Edits to an antibody Fv against a Eubacteriales RNA-binding S4 domain protein

The target is an RNA-binding S4 domain protein from Eubacteriales: MAEPIEIQTPFIKLEQLLKLAGAFPTGGGCKEAIQSGQVQVNGAVCLLRGKKLHPGDQVTCGGHIWQVITP

The starting Fv, numbered sequentially along each chain, is: VH: EVQLVESGGGLVQPGGSLRLSCAASGYILSYYWFHWVRQAPGKGLEWIGGIRLSSGDTIFSPKFKGRFTISADTSKNTAYLQMNSLRAEDTAVYYCARQARFQSLGYWGQGTLVTVSS VL: DIQMTQSPSSLSASVGDRVTITCRASSSLSSNVLHWYQQKPGKAPKLLIYSASRLQSGVPSRFSGSRSGTDFTLTISSLQPEDFATYYCQQSDKGWTFGQGTKVEIK

Computed backbone of the complex, before any changes:
């Protein structure tokens, strides 16, 4: 089941979403997870730290799912 | 409601060892990080390290690496702090906390007291 | 390593006073990963403000946080009897570091 993550902007970049979620104890952890292919966006591996995510997009890492939502 | 309960504190002699437990209950996602923070009597807060329950990955303050280790039992939603070669200066209340948004510590246990004295 | 210097170390104030506590980072933080906690005697810390200015759920609106450069400020707009406690800042941008604490006492 996806965990909802509310954003207050039209989009959020992938790395910023992982920081907002509190997924890693360091900012470098978010970068490494993305660039090593551990993160999927809408079911596809995404290597782009700056990938724009909009409400409705899903992010998966380590078996955990986040759903981007509006307030 | 997320609840964290520390246990295992007590009196121990210098050079001794002690294992603390942090049992989590409520809506707990094992993907998230749990941290140990201590506070000596009358002093401030000091971060020790953390663990991701689901993977067992750890991060440590350089000060504690080597003498302290952190482990987890995901099936029990429990994190552990193993403390070895204890010294009088390790006397403190030990807290466990769950990481939240922007690497804040949003949920805290009530702490367990460790007293190291001859 | 980033050090967080809290000031003042203690203060006395009356109910109704505006109270301001500051934390200064020893170098620029790359983001607003600075948080504020309240701790009452014999109790665990409680998160008040996260990400410099965001109010944690259930925290009274008299608490607010702000940032100016390397200075982060916690403000209590009208001090209440239940607010007398010790306050800590914490950064998690470069390592995990707490400030030394500020004890707020009621006159």
């Amino acid at each position: 089941m996806a965990e909802p993550i509310e954003i207050q902007t039209p989009f959020i970049k992938l790395e910023q979403l992982l920081k907002l979620a509190g997924a890693f104890p360091t900012g470098g952890g978010c970068k490494e997870a993305i660039q090593s292919g551990q993160v999927q966006v809408n079911g596809a591996v995404c290597l782009l730290r700056g990938k724009k995510l909009h409400p409705g997009d899903q992010v998966t890492c380590g078996g955990h799912i986040w759903q981007v939502i509006t307030p | 409601e997320v609840q964290l309960v520390e246990s295992g504190g007590g009196l121990v002699q210098p050079g001794g060892s002690l294992r603390l437990s942090c049992a989590a209950s409520g809506y707990i996602l094992s993907y998230y990080w749990f941290h140990w923070v201590r506070q000596a009597p009358g002093k401030g807060l000091e971060w020790i390290g953390g663990i991701r329950l689901s993977s067992g990955d750890t991060i440590f303050s350089p000060k504690f690496k080597g003498r302290f280790t952190i482990s987890a039992d995901t099936s029990k939603n429990t994190a552990y702090l193993q403390m070895n070669s204890l010294r009088a200066e390790d006397t403190a209340v030990y807290y466990c906390a769950r990481q939240a948004r922007f690497q804040s510590l949003g949920y805290w246990g009530q702490g367990t007291l460790v007293t190291v004295s001859s | 390593d980033i050090q967080m210097t809290q000031s003042p170390s203690s203060l006395s104030a009356s109910v109704g006073d505006r109270v301001t506590i500051t934390c200064r980072a020893s170098s620029s933080l790359s983001s607003n990963v600075l948080h504020w906690y309240q701790q009452k005697p014999g109790k665990a810390p409680k998160l008040l403000i996260y990400s410099a200015s965001r109010l944690q759920s259930g925290v009274p609106s008299r608490f607010s946080g702000s940032r100016s450069g390397t200075d982060f400020t916690l403000t209590i707009s009208s001090l209440q009897p239940e607010d007398f406690a010790t306050y800590y800042c914490q950064q998690s941008d470069k390592g995990w570091t707490f400030g030394q604490g500020t004890k707020v006492e009621i006159k």

All structures and binding outcomes here are computed predictions, and none has been measured.

1. Once heavy L29F, Y31R and Y32S are in, predicted affinity is lower. In CDR-H1, Tyr31 lies against target Ala23, Cys61, Gly62, His64 and Trp66, while Tyr32 hydrogen-bonds to target Glu3 and Trp66. Arg31 keeps only His64, Ser32 has no stable partner, and position 29 has none before or after. Losing the aromatic surface is the likely cost.

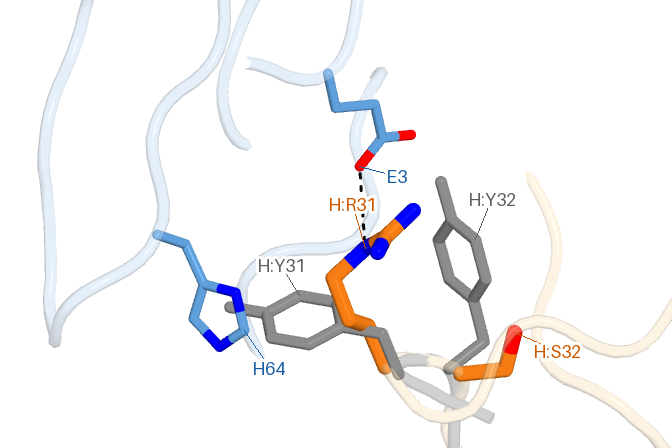
Heavy Y31R and Y32S near target Glu3 and His64, with the old binder laid onto the new pose, old side chains gray, new ones orange and target residues blue. Here and below, any dashes link polar atoms that lie close in one sampled model; only those that persist from model to model count as bonds in the text.

2. With heavy I59Y and R101L plus light W96I, modelled association seems to deteriorate. Tyr59 extends its contact from target Pro25 to Thr26, and Leu101 sits more firmly on target Leu20. However, Ile96 loses the tryptophan's hydrogen bond to the Pro25 backbone and only grazes that loop. The individual effects can't be separated.

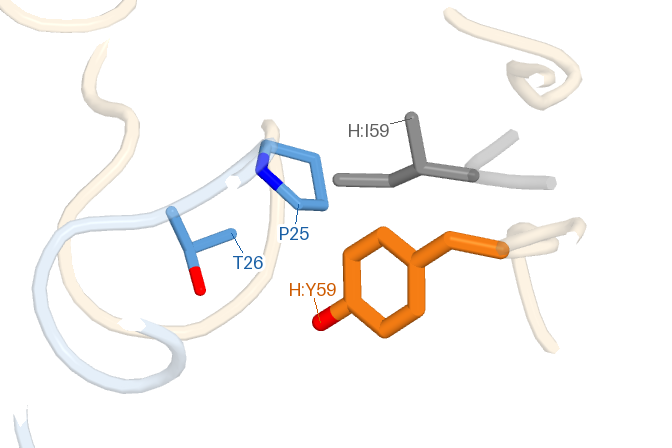
Heavy I59Y with target Pro25 and Thr26.

3. Heavy L29Q, Q99V and A100Q together look very unfavorable to predicted binding. The model finds no reliable placement, so there are no new contacts to read. Gln99 in CDR-H3 normally hydrogen-bonds to the backbone of target Gly22 and Phe24, which a valine side chain cannot do. That may be part of the problem.

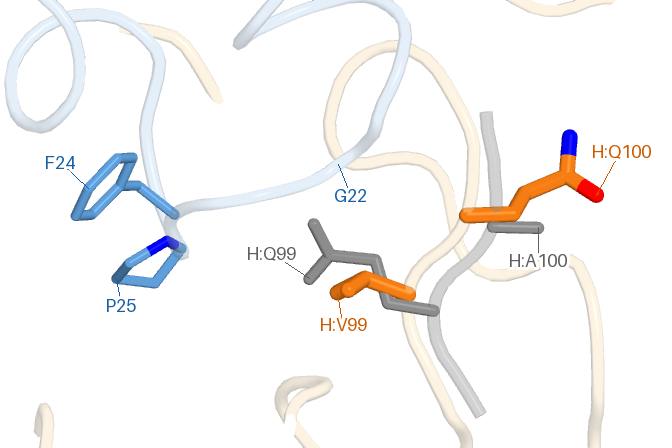
Heavy Q99V and A100Q with target Gly22, Phe24 and Pro25.

4. Once heavy Y31K is made on its own, expected affinity drops. Lys31 forms a salt bridge with target Glu3 but gives up the tyrosine's broad packing, and heavy Tyr32 loses its hold on Glu3. An exposed charge pair apparently doesn't repay those losses.

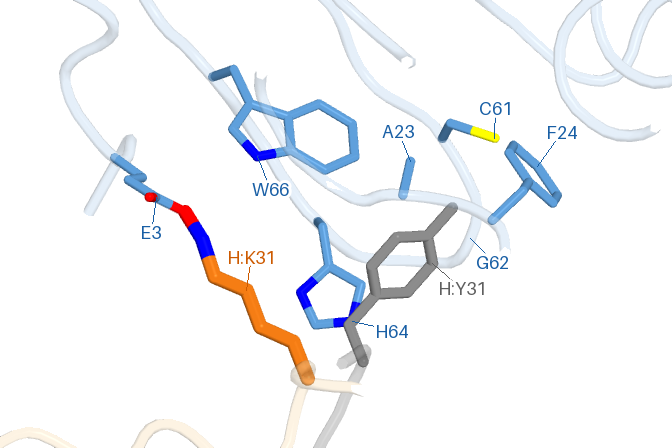
Heavy Y31K with target Glu3, Ala23, His64, Trp66 and nearby residues.

5. With heavy L29Y and Y31R plus light W96S, predicted association weakens. Tyr29 just brushes target Glu3, while Arg31 pairs with it, again at the expense of the Tyr31 packing. Ser96 no longer holds target Pro25, so two separate patches lose an aromatic contact.

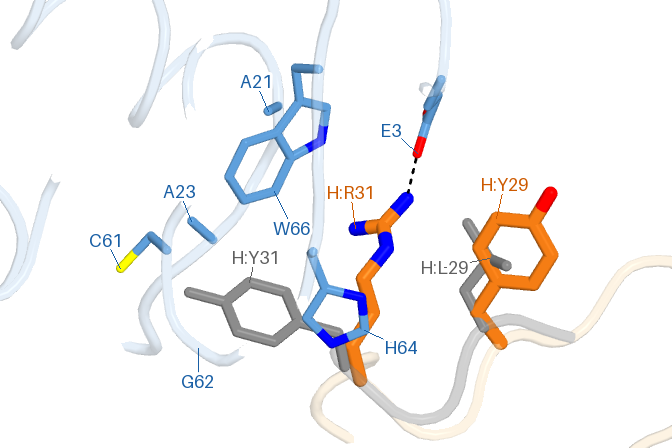
Heavy Y31R and L29Y with target Glu3, His64, Trp66 and nearby residues.

6. The combination of heavy Y31E, Y32H and R101Y appears highly unfavorable to modelled binding, and no trustworthy pose emerges. My guess is that removing both tyrosines while putting an acid near target Glu3 undermines the CDR-H1 patch.

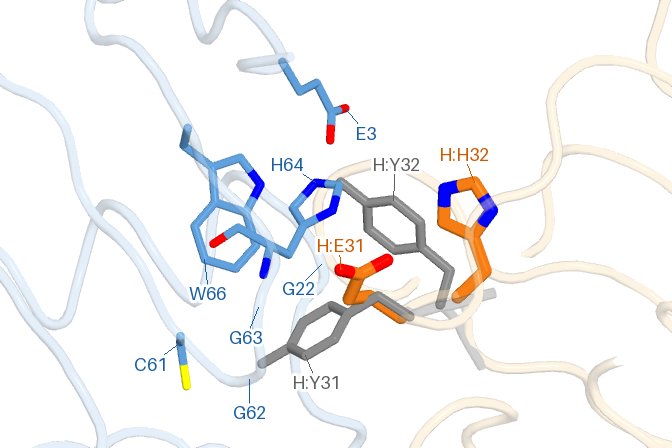
Heavy Y31E and Y32H near target Glu3, His64 and Trp66, with the mutant laid onto the earlier pose.

7. Once heavy Y32H, R101S and F102L are in, computed affinity falls. Ser101 hydrogen-bonds to the backbone of target Leu20, and Leu102 keeps the Leu20 packing while adding target Lys19. His32, though, retains none of the tyrosine's contacts, and heavy Tyr31 loosens too. The CDR-H1 losses may outweigh the CDR-H3 gains.

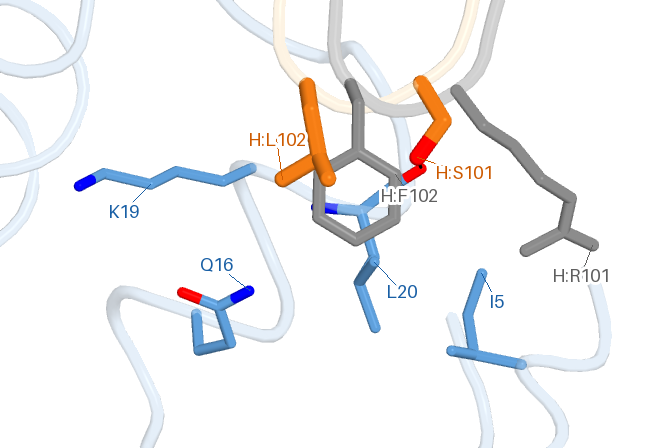
Heavy F102L and R101S with target Ile5, Gln16, Lys19 and Leu20.

8. With heavy R101Y alone, association is predicted to worsen. Tyr101 rests on target Leu20, which the arginine only skims, and no lost contact stands out. The contacts don't explain this result, but extra packing here is evidently no guarantee of improvement.

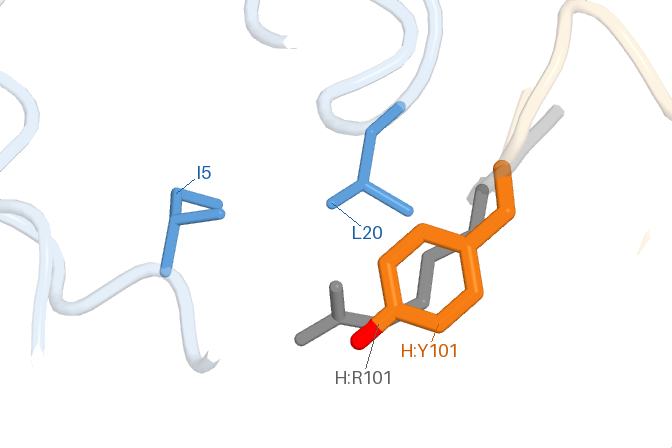
Heavy R101Y with target Ile5 and Leu20.

9. It seems that heavy Y31I, R101H and F102D are severely unfavorable to predicted binding. The pose is too uncertain to interpret. Plausibly, isoleucine can't cover the Tyr31 patch, and a charged Asp102 is a poor partner for hydrophobic target Leu20.

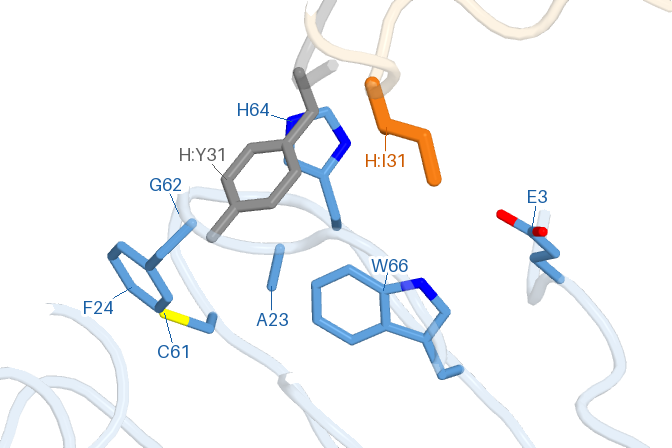
Heavy Y31I with target Ala23, His64, Trp66 and nearby residues.

10. Once heavy L29K, R101I and F102M are introduced, modelled affinity is lower. Lys29 gains a salt bridge with target Glu3, Ile101 meets target Leu20, and Met102 spreads from Leu20 onto Gln16 and Lys19. Meanwhile heavy Tyr32 loses its Glu3 hydrogen bond and Tyr31 sheds some packing, so the lysine may be disturbing its neighbors.

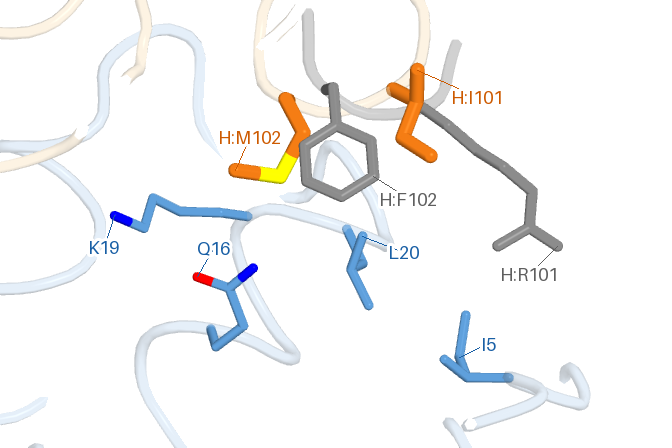
Heavy F102M and R101I with target Ile5, Gln16, Lys19 and Leu20.

11. With light V33D, predicted association improves, and this mutant replaces the starting design as the current lead. Neither valine nor aspartate makes a persistent target contact at this CDR-L1 position. Longer-range attraction to the target's lysines is possible, but no direct contact accounts for the gain.

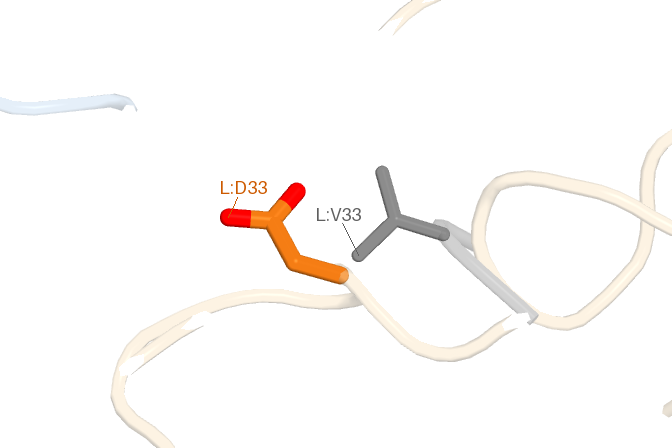
Light V33D, with no target residue close enough to draw.

12. Heavy Y27G, R52S and A100P, placed in the current lead, seem unfavorable to computed binding. Gly27 loses the tyrosine's contact with target Glu3, Ser52 loses the arginine's hydrogen bond to the target Ala23 backbone, and Pro100 remains marginal. The binder shifts, and light Asp33 now pairs with target Lys19, apparently without making up the difference.

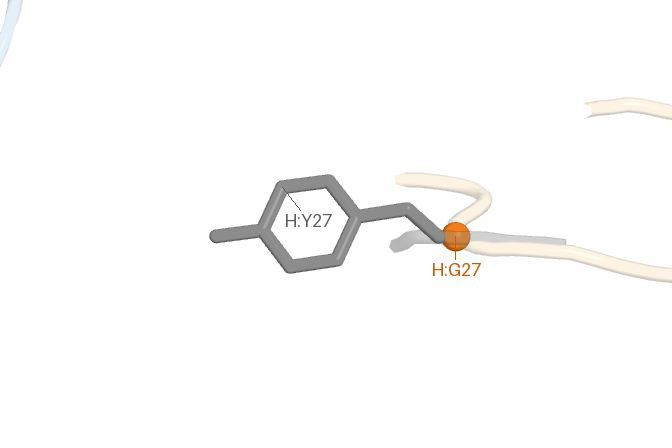
Heavy Y27G, with the old binder laid onto the new pose and no target residue close enough to draw.

13. Once heavy Y27S and Y32R plus light R54K are in, predicted affinity is about unchanged, and the current lead stays. Ser27 lets go of target Glu3, and Lys54 drops a faint contact with target Gln16. Arg32 trades the tyrosine's hydrogen bonds for a salt bridge to Glu3 and a hydrogen bond to the target Ala21 backbone. Gains and losses may roughly cancel.

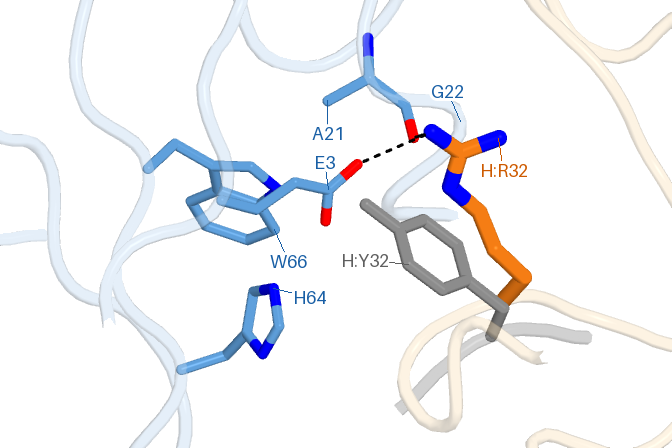
Heavy Y32R with target Glu3, Ala21, Gly22, His64 and Trp66.

14. With heavy Q103L plus light S30D and W96T, modelled association strengthens, and all three edits enter the current lead. Asp30 forms a salt bridge with target Lys31 where serine had no partner. Leu103 keeps target Thr26 and swaps Pro25 for Lys19, probably using the lysine's aliphatic stem. Thr96 gives up the hydrogen bond to the Pro25 backbone, so that bond is dispensable here. Light Asp33 also pairs with Lys19, and light Ser92 and Asp93 bond backbone to backbone with target Gly27 and Gly28. No single edit can be credited.

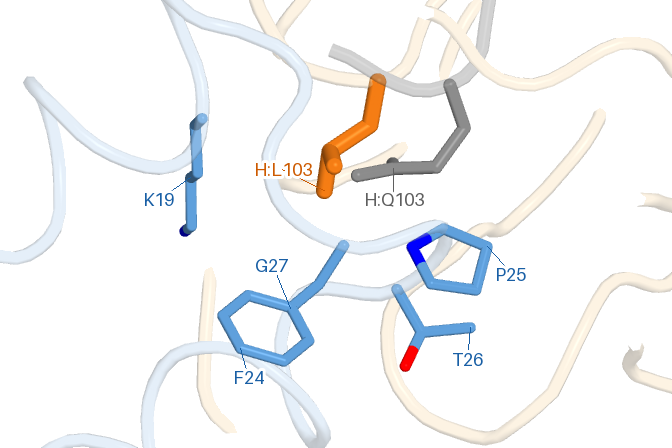
Heavy Q103L with target Lys19, Phe24, Pro25, Thr26 and Gly27.

15. It seems that heavy S54N and R101G plus light S31D are favorable to predicted binding, and this mutant becomes the current lead. Where serine only brushes target Lys19, Asp31 forms a salt bridge with it and hydrogen-bonds to target Gln16. Light Asp30 also reaches target Arg49, although both acids sit close to the like charge of target Glu15. Gly101 gives up most of its Leu20 contact, and position 54 still has no stable partner. Charge complementarity is a reasonable explanation, though not an isolated one.

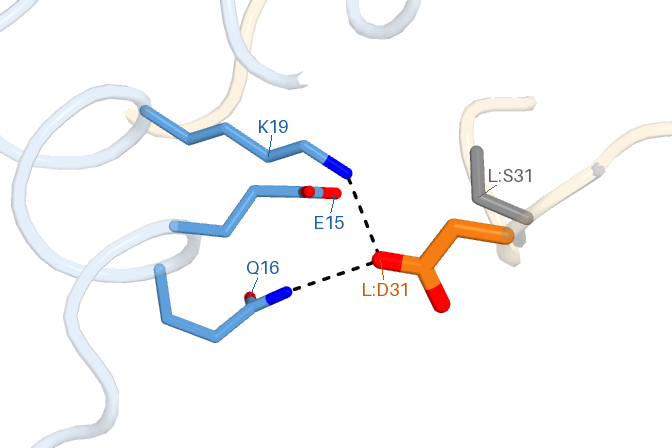
Light S31D with target Glu15, Gln16 and Lys19.

16. Once heavy L29I, Y31W and L103I are added, expected affinity declines. Ile29 loses a slight contact with target Glu3. Trp31 covers target Ala23, His64 and Trp66 but lacks the hydrogen bond that Tyr31 now makes to Glu3. Ile103 moves from target Lys19 to Pro25, and light Asp30 exchanges target Lys31 and Arg49 for Lys19. Even conservative swaps appear able to rearrange the charge pairs.

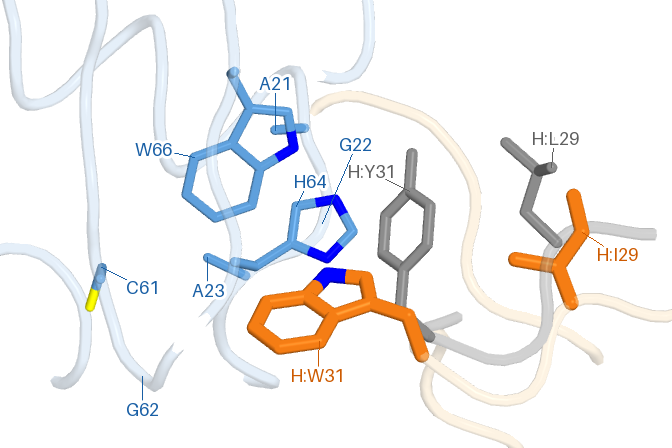
Heavy Y31W and L29I with target Ala23, His64, Trp66 and nearby residues.

The best design overall is mutant 15, with a confidently modelled interface and far better predicted binding than the start. It carries heavy S54N, R101G and Q103L, and light S30D, S31D, V33D and W96T.

Its sequence is: VH: EVQLVESGGGLVQPGGSLRLSCAASGYILSYYWFHWVRQAPGKGLEWIGGIRLNSGDTIFSPKFKGRFTISADTSKNTAYLQMNSLRAEDTAVYYCARQAGFLSLGYWGQGTLVTVSS VL: DIQMTQSPSSLSASVGDRVTITCRASSSLDDNDLHWYQQKPGKAPKLLIYSASRLQSGVPSRFSGSRSGTDFTLTISSLQPEDFATYYCQQSDKGTTFGQGTKVEIK

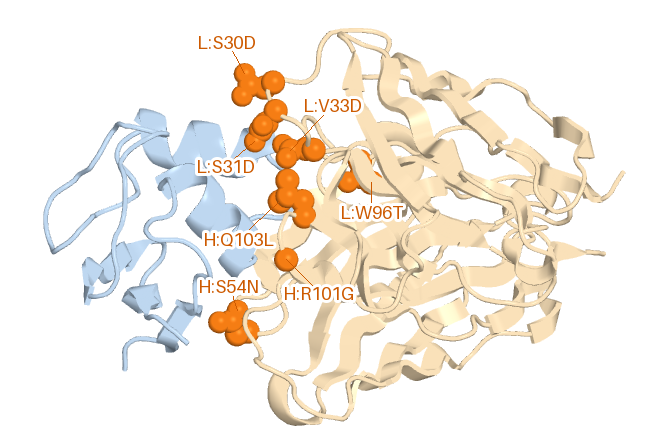
The whole final complex, with the target pale blue, the binder pale orange and the side chains that differ from the start as orange spheres.

For this target, the predictions favor aspartates at light 30, 31 and 33, facing target Lys19, Lys31 and Arg49, although only V33D is tested alone. They also favor hydrophobic side chains at heavy 102 and 103, with phenylalanine and leucine covering target Lys19, Leu20 and Thr26. Along the target's Ala23 to Gly28 stretch, the best design keeps heavy Trp33 and Ile59 for packing, and heavy Arg52 and Gln99 plus light Ser92 and Asp93 for hydrogen bonds to the backbone.

Heavy 31 is best left as tyrosine, which can both pack against target His64 and hydrogen-bond to Glu3; every mutant that replaces it is predicted to bind worse. The predictions also argue against trading CDR-H1 packing for a salt bridge to Glu3, which at best breaks even, and against large hydrophobic residues at heavy 101, where glycine suffices.